Substitutions in an antibody Fv directed at ClpS

The target, the bacterial ATP-dependent Clp protease adapter protein ClpS: MSGWYLEDVVEQKTAESQALPQLKEPRKYKVILLNDDYTPMEFVVEVLKRFFRLNEEVAVQIMLQVHYQGRGVCGVFTRDIAETKVVLVNDYARSNEHPLLCRMEPE

The starting Fv: VH: QVQLVQSGAEVKKPGASVKVSCKASGYTFKYQFMNWMRQAPGQGLEWMGWIFLANGGTTYADKFQGRVTFTLDTSISTAYMELSRLRSDDTAVYYCARTIPLTGNQDLDYWGQGTLVTVSS VL: DVVMTQSPLSLPVTLGQPASISCRSSQSFLGSRNKNSLHWYLQKPGQSPQLLIYLVSKRFSGVPDRFSGSGSGTDFTLKISRVEAEDVGVYYCMQSRQFPYTFGQGTKLEIK

Predicted structure:
Amino acid sequence: MSGWYLEDVVEQKTAESQALPQLKEPRKYKVILLNDDYTPMEFVVEVLKRFFRLNEEVAVQIMLQVHYQGRGVCGVFTRDIAETKVVLVNDYARSNEHPLLCRMEPE
Amino acid sequence: QVQLVQSGAEVKKPGASVKVSCKASGYTFKYQFMNWMRQAPGQGLEWMGWIFLANGGTTYADKFQGRVTFTLDTSISTAYMELSRLRSDDTAVYYCARTIPLTGNQDLDYWGQGTLVTVSS
Amino acid sequence: DVVMTQSPLSLPVTLGQPASISCRSSQSFLGSRNKNSLHWYLQKPGQSPQLLIYLVSKRFSGVPDRFSGSGSGTDFTLKISRVEAEDVGVYYCMQSRQFPYTFGQGTKLEIK
Repeated sequence: MSGWYLEDVVEQKTAESQALPQLKEPRKYKVILLNDDYTPMEFVVEVLKRFFRLNEEVAVQIMLQVHYQGRGVCGVFTRDIAETKVVLVNDYARSNEHPLLCRMEPE
Repeated sequence: QVQLVQSGAEVKKPGASVKVSCKASGYTFKYQFMNWMRQAPGQGLEWMGWIFLANGGTTYADKFQGRVTFTLDTSISTAYMELSRLRSDDTAVYYCARTIPLTGNQDLDYWGQGTLVTVSS
Repeated sequence: DVVMTQSPLSLPVTLGQPASISCRSSQSFLGSRNKNSLHWYLQKPGQSPQLLIYLVSKRFSGVPDRFSGSGSGTDFTLKISRVEAEDVGVYYCMQSRQFPYTFGQGTKLEIK
């Protein structure tokens, strides 16, 4: 049951007291890592643990998805959170001189 | 420097098993694949499969599925390949080799020295 | 299984002359995520194989620049601009596009 966001729920309740508006669910986005030929596997695991708070076992699983499938889903977030994750991960990768690419897509 | 050192040559009879070790040094034994290949005398190379060092996950080439097992002892940075129900056509030099620990690579940057396994009655 | 076919299988070369080795795949690498998953190894006499070229054209650390790789799709080439005595051995291509990984038959380079 994803898509509920406290801010949207509060806004909907406020609107219902003044008029009968429909509930609006927040749009969710997948945050993904893309494979490349040069980023160390250890760095991808570190990124997953640091920026997505994943444990070692899950981080390794997603890193292997990136390796085998060309991409791996790191999590699903509201737009603002997903945008923040993408910027932070890409900045971290570039500051460590890795071409690792993080993107977001609508769920 | 990266080094892979394999166990010594073995002579086996048909129907036996052999276990070859591959001890790694000079790098972190964790985020990479250890591959196993063999080379029959005067022949080319044949990939047998791999094991991922962080979680022990394996992939075996179909030809060897059911006869080969890859294992690890991470406390001594060592990978093992065990081949069972040996036949004379299993006579070969067996190699371990690691995958470069980069996300998109499957190339084999460092190889062990090889282990001759001879199967004869 | 993807079959890798090398040509020639025997390559006698005069010292200082160029050499070229072809590796052809039974399946095209185009249209896959692993389109560059083709690697070259040298096995010198009495030694284990060593990586020369990875991802079609990338030289591994310590490999002289007289070695170069090229190709795409089904056709890949390893070139040596000037053969030296230390280049003697058997050259293998390997595909890692899909399981099982497969090697070419090998090309034996000799000084004539």

The site on ClpS comprises a loop from Asn35 to Pro40 and helical surface that includes Met41, Val44, Glu56, Val60, Leu64, His67 and Tyr68. CDR-H3 runs along the loop, CDR-H1 and CDR-H2 meet the helices, and the light chain touches Asp37, Tyr38, Tyr68 and Gly70. Binder residues are marked HC (heavy chain) or LC (light chain) and numbered sequentially along each chain; unmarked residues belong to ClpS. Each mutant is built on and compared with the best design so far, called the reference. All structures and outcomes are computed predictions, and none comes from an assay.

1. HC F52L/N105S alters two loops. HC Phe52 in CDR-H2 rests against Met41, Val60, Met63 and Leu64, while HC Asn105 in CDR-H3 hydrogen-bonds to the Asp37 backbone. In this mutant, predicted recognition of ClpS is much poorer. No reliable binding mode emerges. Leucine may cover the hydrophobic patch less well than a ring, but the two effects cannot be separated.

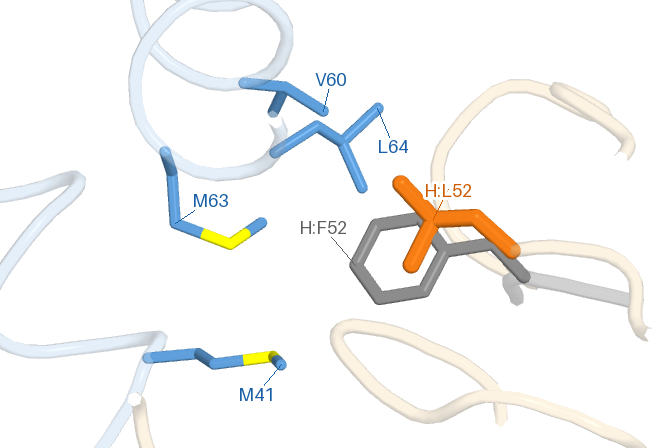
HC F52L is shown with the old side chain in gray, the new one in orange, and ClpS Met41, Val60, Met63 and Leu64 in blue. The close-ups each come from a single predicted structure, whose polar contacts are dashed; the discussion ignores those that don't recur across predictions.

2. HC T103Y replaces a CDR-H3 threonine that touches Met41 and Val44 and forms side-chain or backbone hydrogen bonds with Asn35, Asp36, Thr39 and His67. Introducing it greatly decreases predicted affinity. The complex cannot be modelled with confidence, and tyrosine is probably too large for so enclosed a position.

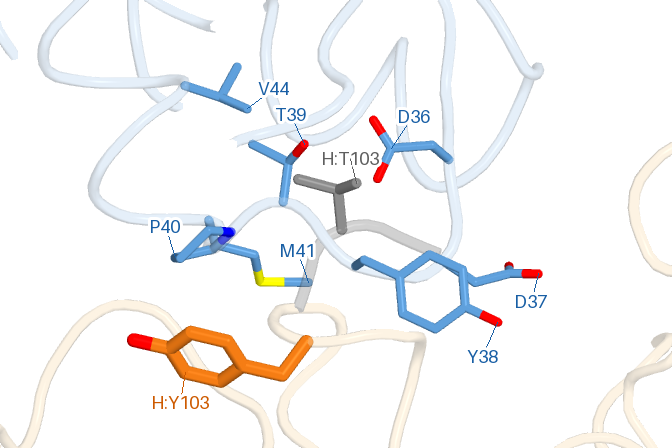
HC T103Y is laid onto the earlier design's pose, beside Asp36 through Met41 and Val44.

3. HC Q106D puts an acid in place of a CDR-H3 glutamine that lies against His67. The binder's computed hold on the target is tighter, and this mutant becomes the reference. The aspartate hydrogen-bonds to His67, although HC Phe52 loses contact with Met41. A short, negatively charged side chain plausibly makes a better partner for the imidazole ring.

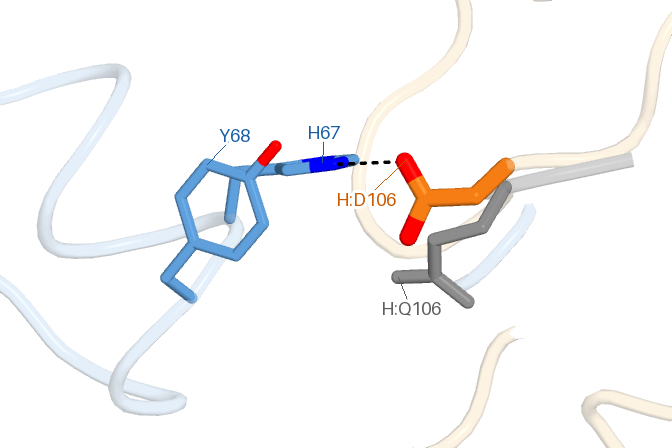
HC Q106D is shown with His67 and Tyr68.

4. HC L53P changes a CDR-H2 leucine that has no lasting contact with ClpS. The mutant is predicted to bind less tightly than the reference. Proline makes no stable contact either, but HC Ala54 now reaches Val60, and HC Leu102 trades Pro40 for Asp37. The effect seems indirect, and these shifts do not clearly explain it.

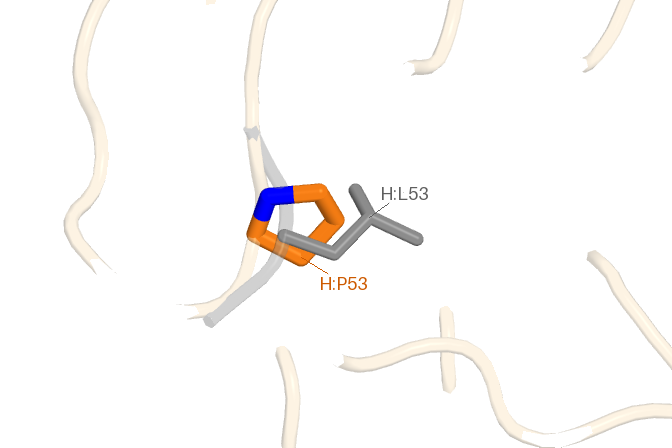
HC L53P is shown with no ClpS residue near enough to draw.

5. LC L55Y enlarges a CDR-L2 leucine that sits against Asp37 and Tyr38. The predicted effect on binding is detrimental. The model gives no dependable placement of the Fv, so crowding of the target loop by the larger ring is only a possible cause.

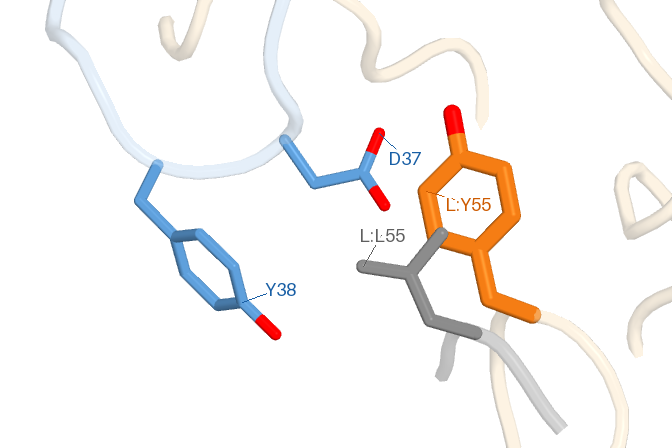
LC L55Y is shown with Asp37 and Tyr38.

6. HC L53P/T103I combines the proline at the noncontacting position with replacement of HC Thr103, which in the reference touches Met41 and hydrogen-bonds to the Asp36 and Thr39 backbones. The computed outcome for binding is an improvement, and both substitutions enter the reference. Isoleucine keeps the main-chain bond to Thr39 and nestles among Asn35, Thr39, Met41, Val44 and Met63. Elsewhere, HC Phe33 loses its contact with His67, HC Trp50 with Tyr68, and HC Gly104 with Asp36. Since the proline alone is unfavorable, the gain probably comes from isoleucine filling a largely nonpolar pocket.

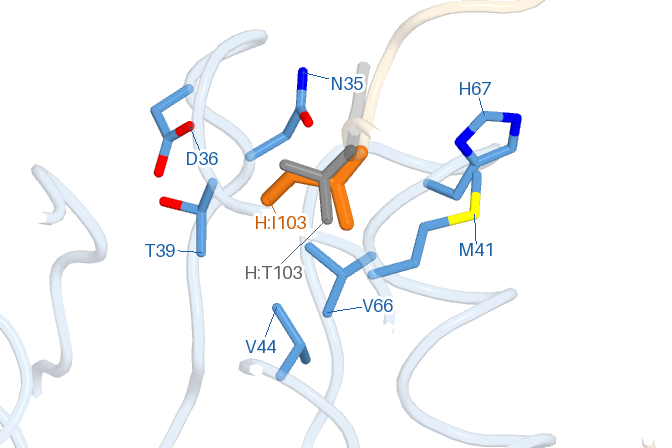
HC T103I is shown with Asn35, Thr39, Met41, Val44, Val66 and His67.

7. HC T28H/G104L replaces a CDR-H1 threonine that grazes Glu42 and a CDR-H3 glycine whose backbone hydrogen-bonds to Asn35 and His67. In this mutant, modelled recognition is far poorer. No trustworthy complex results. A leucine may not fit where the backbone approaches ClpS so closely, though the histidine could also contribute.

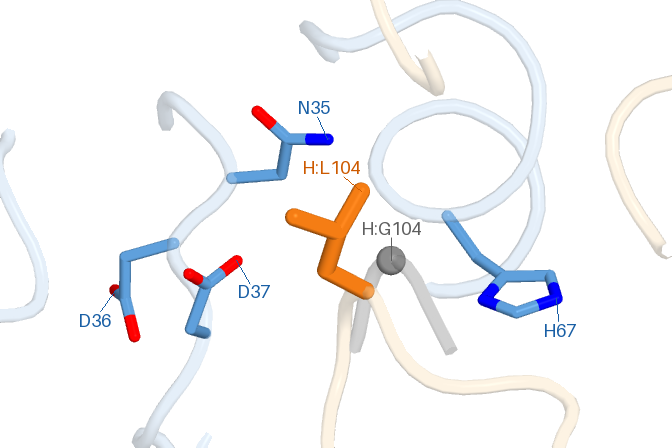
HC G104L is shown with Asn35, Asp36, Asp37 and His67.

8. HC Y31R/N55W alters two residues facing the helices. HC Tyr31 in CDR-H1 lies across Glu42, Val45 and Glu56 and hydrogen-bonds to Glu56; HC Asn55 in CDR-H2 only brushes Val60 and Leu64. Introducing the pair sharply decreases expected affinity. The binding mode becomes uncertain. Loss of the tyrosine's packing, the bulk of tryptophan, or both may be responsible.

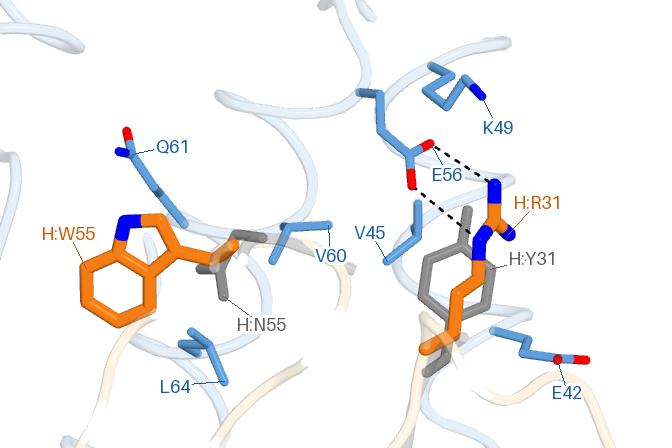
HC Y31R/N55W is shown with Glu42, Val45, Lys49, Glu56, Val60 and Leu64.

9. HC D106Y exchanges the aspartate that hydrogen-bonds to His67 for an aromatic residue. The predicted hold on the target is looser. Tyrosine bonds to the His67 backbone and leans on His67 and Tyr68. This added packing apparently does not make up for losing the carboxylate's interaction with the histidine side chain.

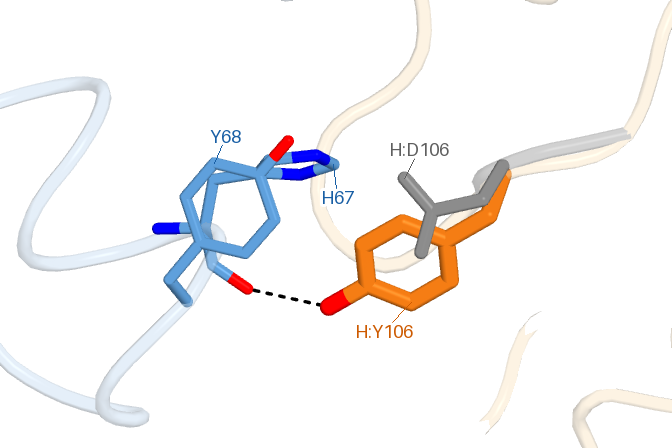
HC D106Y is shown with His67 and Tyr68, the old binder laid onto the new pose.

10. HC Y31H puts a smaller ring in place of the tyrosine that spans Glu42, Val45 and Glu56. The mutant is computed to bind less tightly than the reference. Histidine preserves the hydrogen bond to Glu56 but loses the packing, which suggests that the tyrosine's coverage of the helical surface matters in its own right.

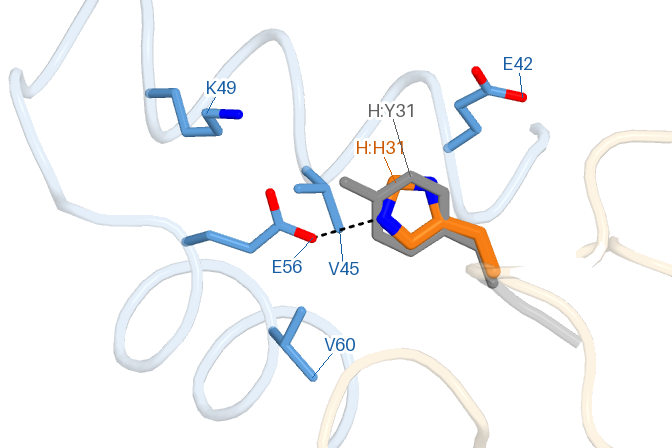
HC Y31H is shown with Glu42, Val45, Lys49, Glu56 and Val60.

11. HC I103L/G104A changes the isoleucine seated among Asn35, Thr39, Met41, Val44 and Met63, and the glycine bonded to Asn35 and His67. The predicted effect on binding is strongly detrimental. Leucine stays in the pocket, trading Met41 for Val66 and adding a backbone bond to His67. Alanine gives up the glycine's bonds for one to the Asp36 backbone and touches Asp37. HC Leu102 leaves Pro40, while HC Trp50 regains Tyr68. These conservative substitutions seem to reseat the loop unfavorably, though neither can be blamed alone.

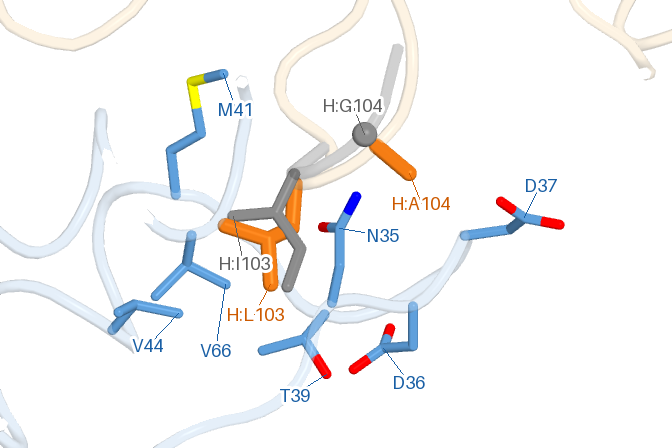
HC I103L/G104A is shown with Asn35, Asp36, Asp37, Thr39, Met41, Val44 and Val66.

12. HC A54V enlarges a CDR-H2 alanine that touches Val60. The computed outcome for binding is essentially no change, and the reference keeps alanine. Valine also touches Val60, while HC Phe33 loses Met41 and HC Phe52 loses Met63. Any benefit of the larger side chain may be offset by these losses.

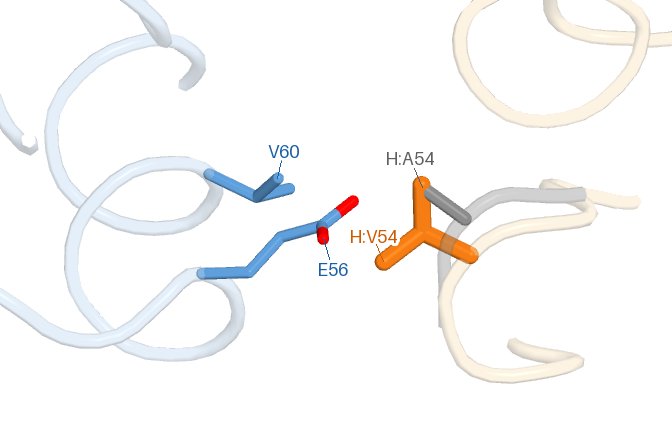
HC A54V is shown with Glu56 and Val60.

13. HC I100W/D106N replaces a CDR-H3 isoleucine at the fringe of Met41 and the aspartate bonded to His67. In this mutant, predicted recognition is much poorer. Tryptophan still only skims Met41, asparagine retains a bond to His67, and HC Asn105 loses its bond to the Asp37 backbone. The contacts hardly explain so large a decline; the lost charge or strain from the bulky indole might.

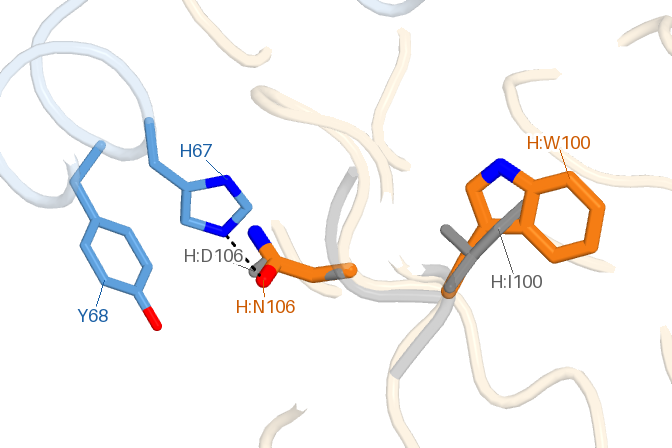
HC I100W/D106N is shown with His67 and Tyr68.

14. HC L102N/LC R33L involves both chains. HC Leu102 rests on Tyr38 and Pro40, and LC Arg33 in CDR-L1 touches Gln69 and bonds to its backbone. Introducing the pair leaves predicted affinity about unchanged, and neither is kept. The asparagine touches Tyr38 and bonds to the Asp37 backbone, while the new leucine still meets Gln69. HC Ile103 gains a backbone bond to Asp37 as HC Asn105 loses its own. Either both positions are tolerant or their effects cancel.

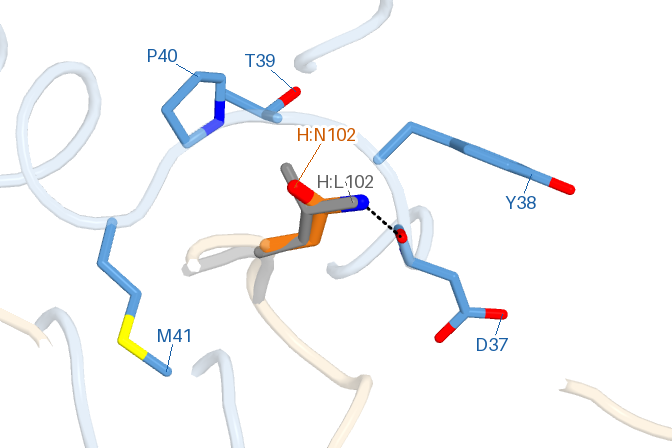
HC L102N is shown with Asp37 through Met41.

15. HC D107A removes a CDR-H3 carboxylate that has no persistent contact with ClpS. The modelled hold on the target is tighter, and this mutant becomes the reference. Alanine makes no lasting contact either. However, HC Phe33 regains His67, HC Trp50 regains Tyr68, and HC Ile103 adds a main-chain bond to Asp37, while hydrogen bonds from HC Asn105 to Asp37 and LC Lys58 to Tyr38 disappear. The benefit is presumably indirect, perhaps through loop conformation or reduced negative charge near an acidic site.

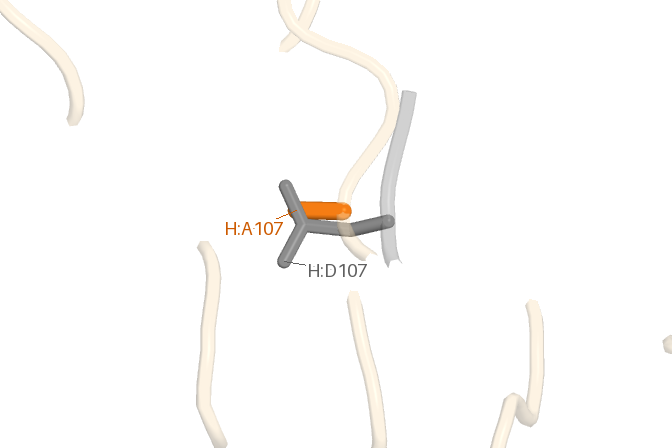
HC D107A is shown with no ClpS residue near enough to draw.

16. HC G104N adds a polar side chain to the glycine whose backbone bonds to Asn35 and His67. The mutant is predicted to bind far less tightly than the reference. Asparagine touches Asn35 and bonds to Asn35, Asp37 and the Asp36 backbone. HC Ile103 exchanges its bond to Asp37 for one to His67 and touches Asp36, and LC Lys58 again bonds to Tyr38. A decline despite these new contacts suggests that the loop needs glycine's small size or backbone freedom.

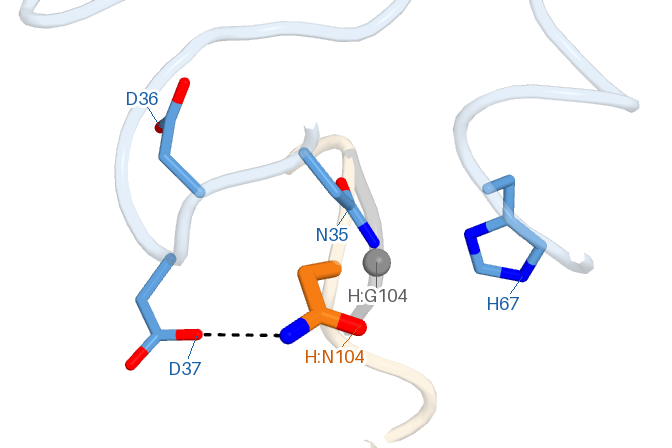
HC G104N is shown with Asn35, Asp36, Asp37 and His67.

17. HC P101I/N105P removes one CDR-H3 proline and adds another. HC Pro101 makes a main-chain bond with Met41, and HC Asn105 now only grazes Asp37 and His67. The predicted effect on binding is detrimental. Isoleucine keeps the Met41 bond and the new proline touches Asp37, but the residues between them change partners: HC Leu102 from Pro40 to Asp37, the HC Ile103 backbone from Asp37 to His67, and HC Gly104 from Asn35 to Asp36. Moving the rigid residue probably reshapes the loop.

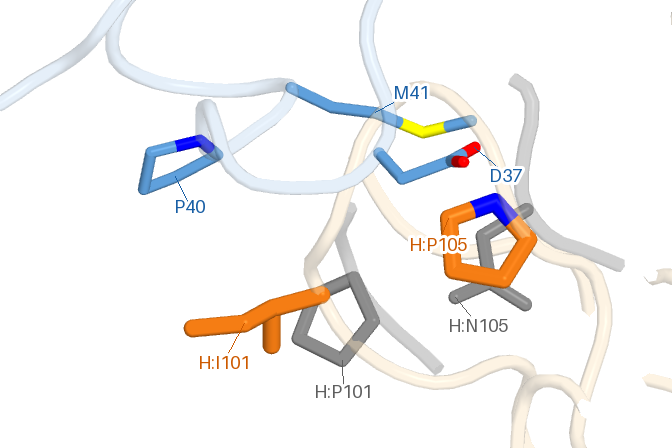
HC P101I/N105P is shown with Asp37, Pro40 and Met41.

The best design of the series is mutant 15, which carries HC L53P/T103I/Q106D/D107A and an unchanged light chain. It is predicted to bind far better than the starting Fv, and its interface is modelled with confidence.

Its sequence: VH: QVQLVQSGAEVKKPGASVKVSCKASGYTFKYQFMNWMRQAPGQGLEWMGWIFPANGGTTYADKFQGRVTFTLDTSISTAYMELSRLRSDDTAVYYCARTIPLIGNDALDYWGQGTLVTVSS VL: DVVMTQSPLSLPVTLGQPASISCRSSQSFLGSRNKNSLHWYLQKPGQSPQLLIYLVSKRFSGVPDRFSGSGSGTDFTLKISRVEAEDVGVYYCMQSRQFPYTFGQGTKLEIK

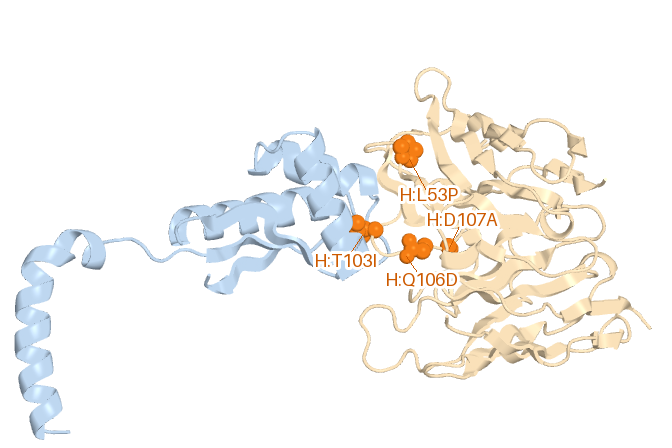
The final complex is shown with ClpS in pale blue, the Fv in pale orange, and the side chains that differ from the start as orange spheres.

Against ClpS, the predictions favor a CDR-H3 whose backbone pairs with Asp37, Thr39 and Met41. They favor a medium-sized, branched, nonpolar side chain at HC 103, where isoleucine fits among Thr39, Met41, Val44, Met63, Val66 and His67. The preferred neighbors are glycine at HC 104, aspartate at HC 106 to engage His67, and alanine over aspartate at HC 107. HC Pro53 is carried along with no evidence of a benefit of its own.

On the helices, the favored design uses aromatic side chains. HC Tyr31 covers Glu42, Val45 and Glu56, beside the salt bridge from HC Lys30 to Glu56. HC Phe33 and HC Phe52 cover the patch around Met41 and Leu64, and HC Trp50 and LC Phe99 meet Tyr68.

The predictions disfavor tyrosine at HC 103, HC 106 or LC 55, histidine at HC 31, and moving the CDR-H3 proline. Every mutant with a side chain at HC 104 fares far worse, although only asparagine is tested alone. Added bulk or extra hydrogen bonds appear to offer little when they disturb the fit of this loop.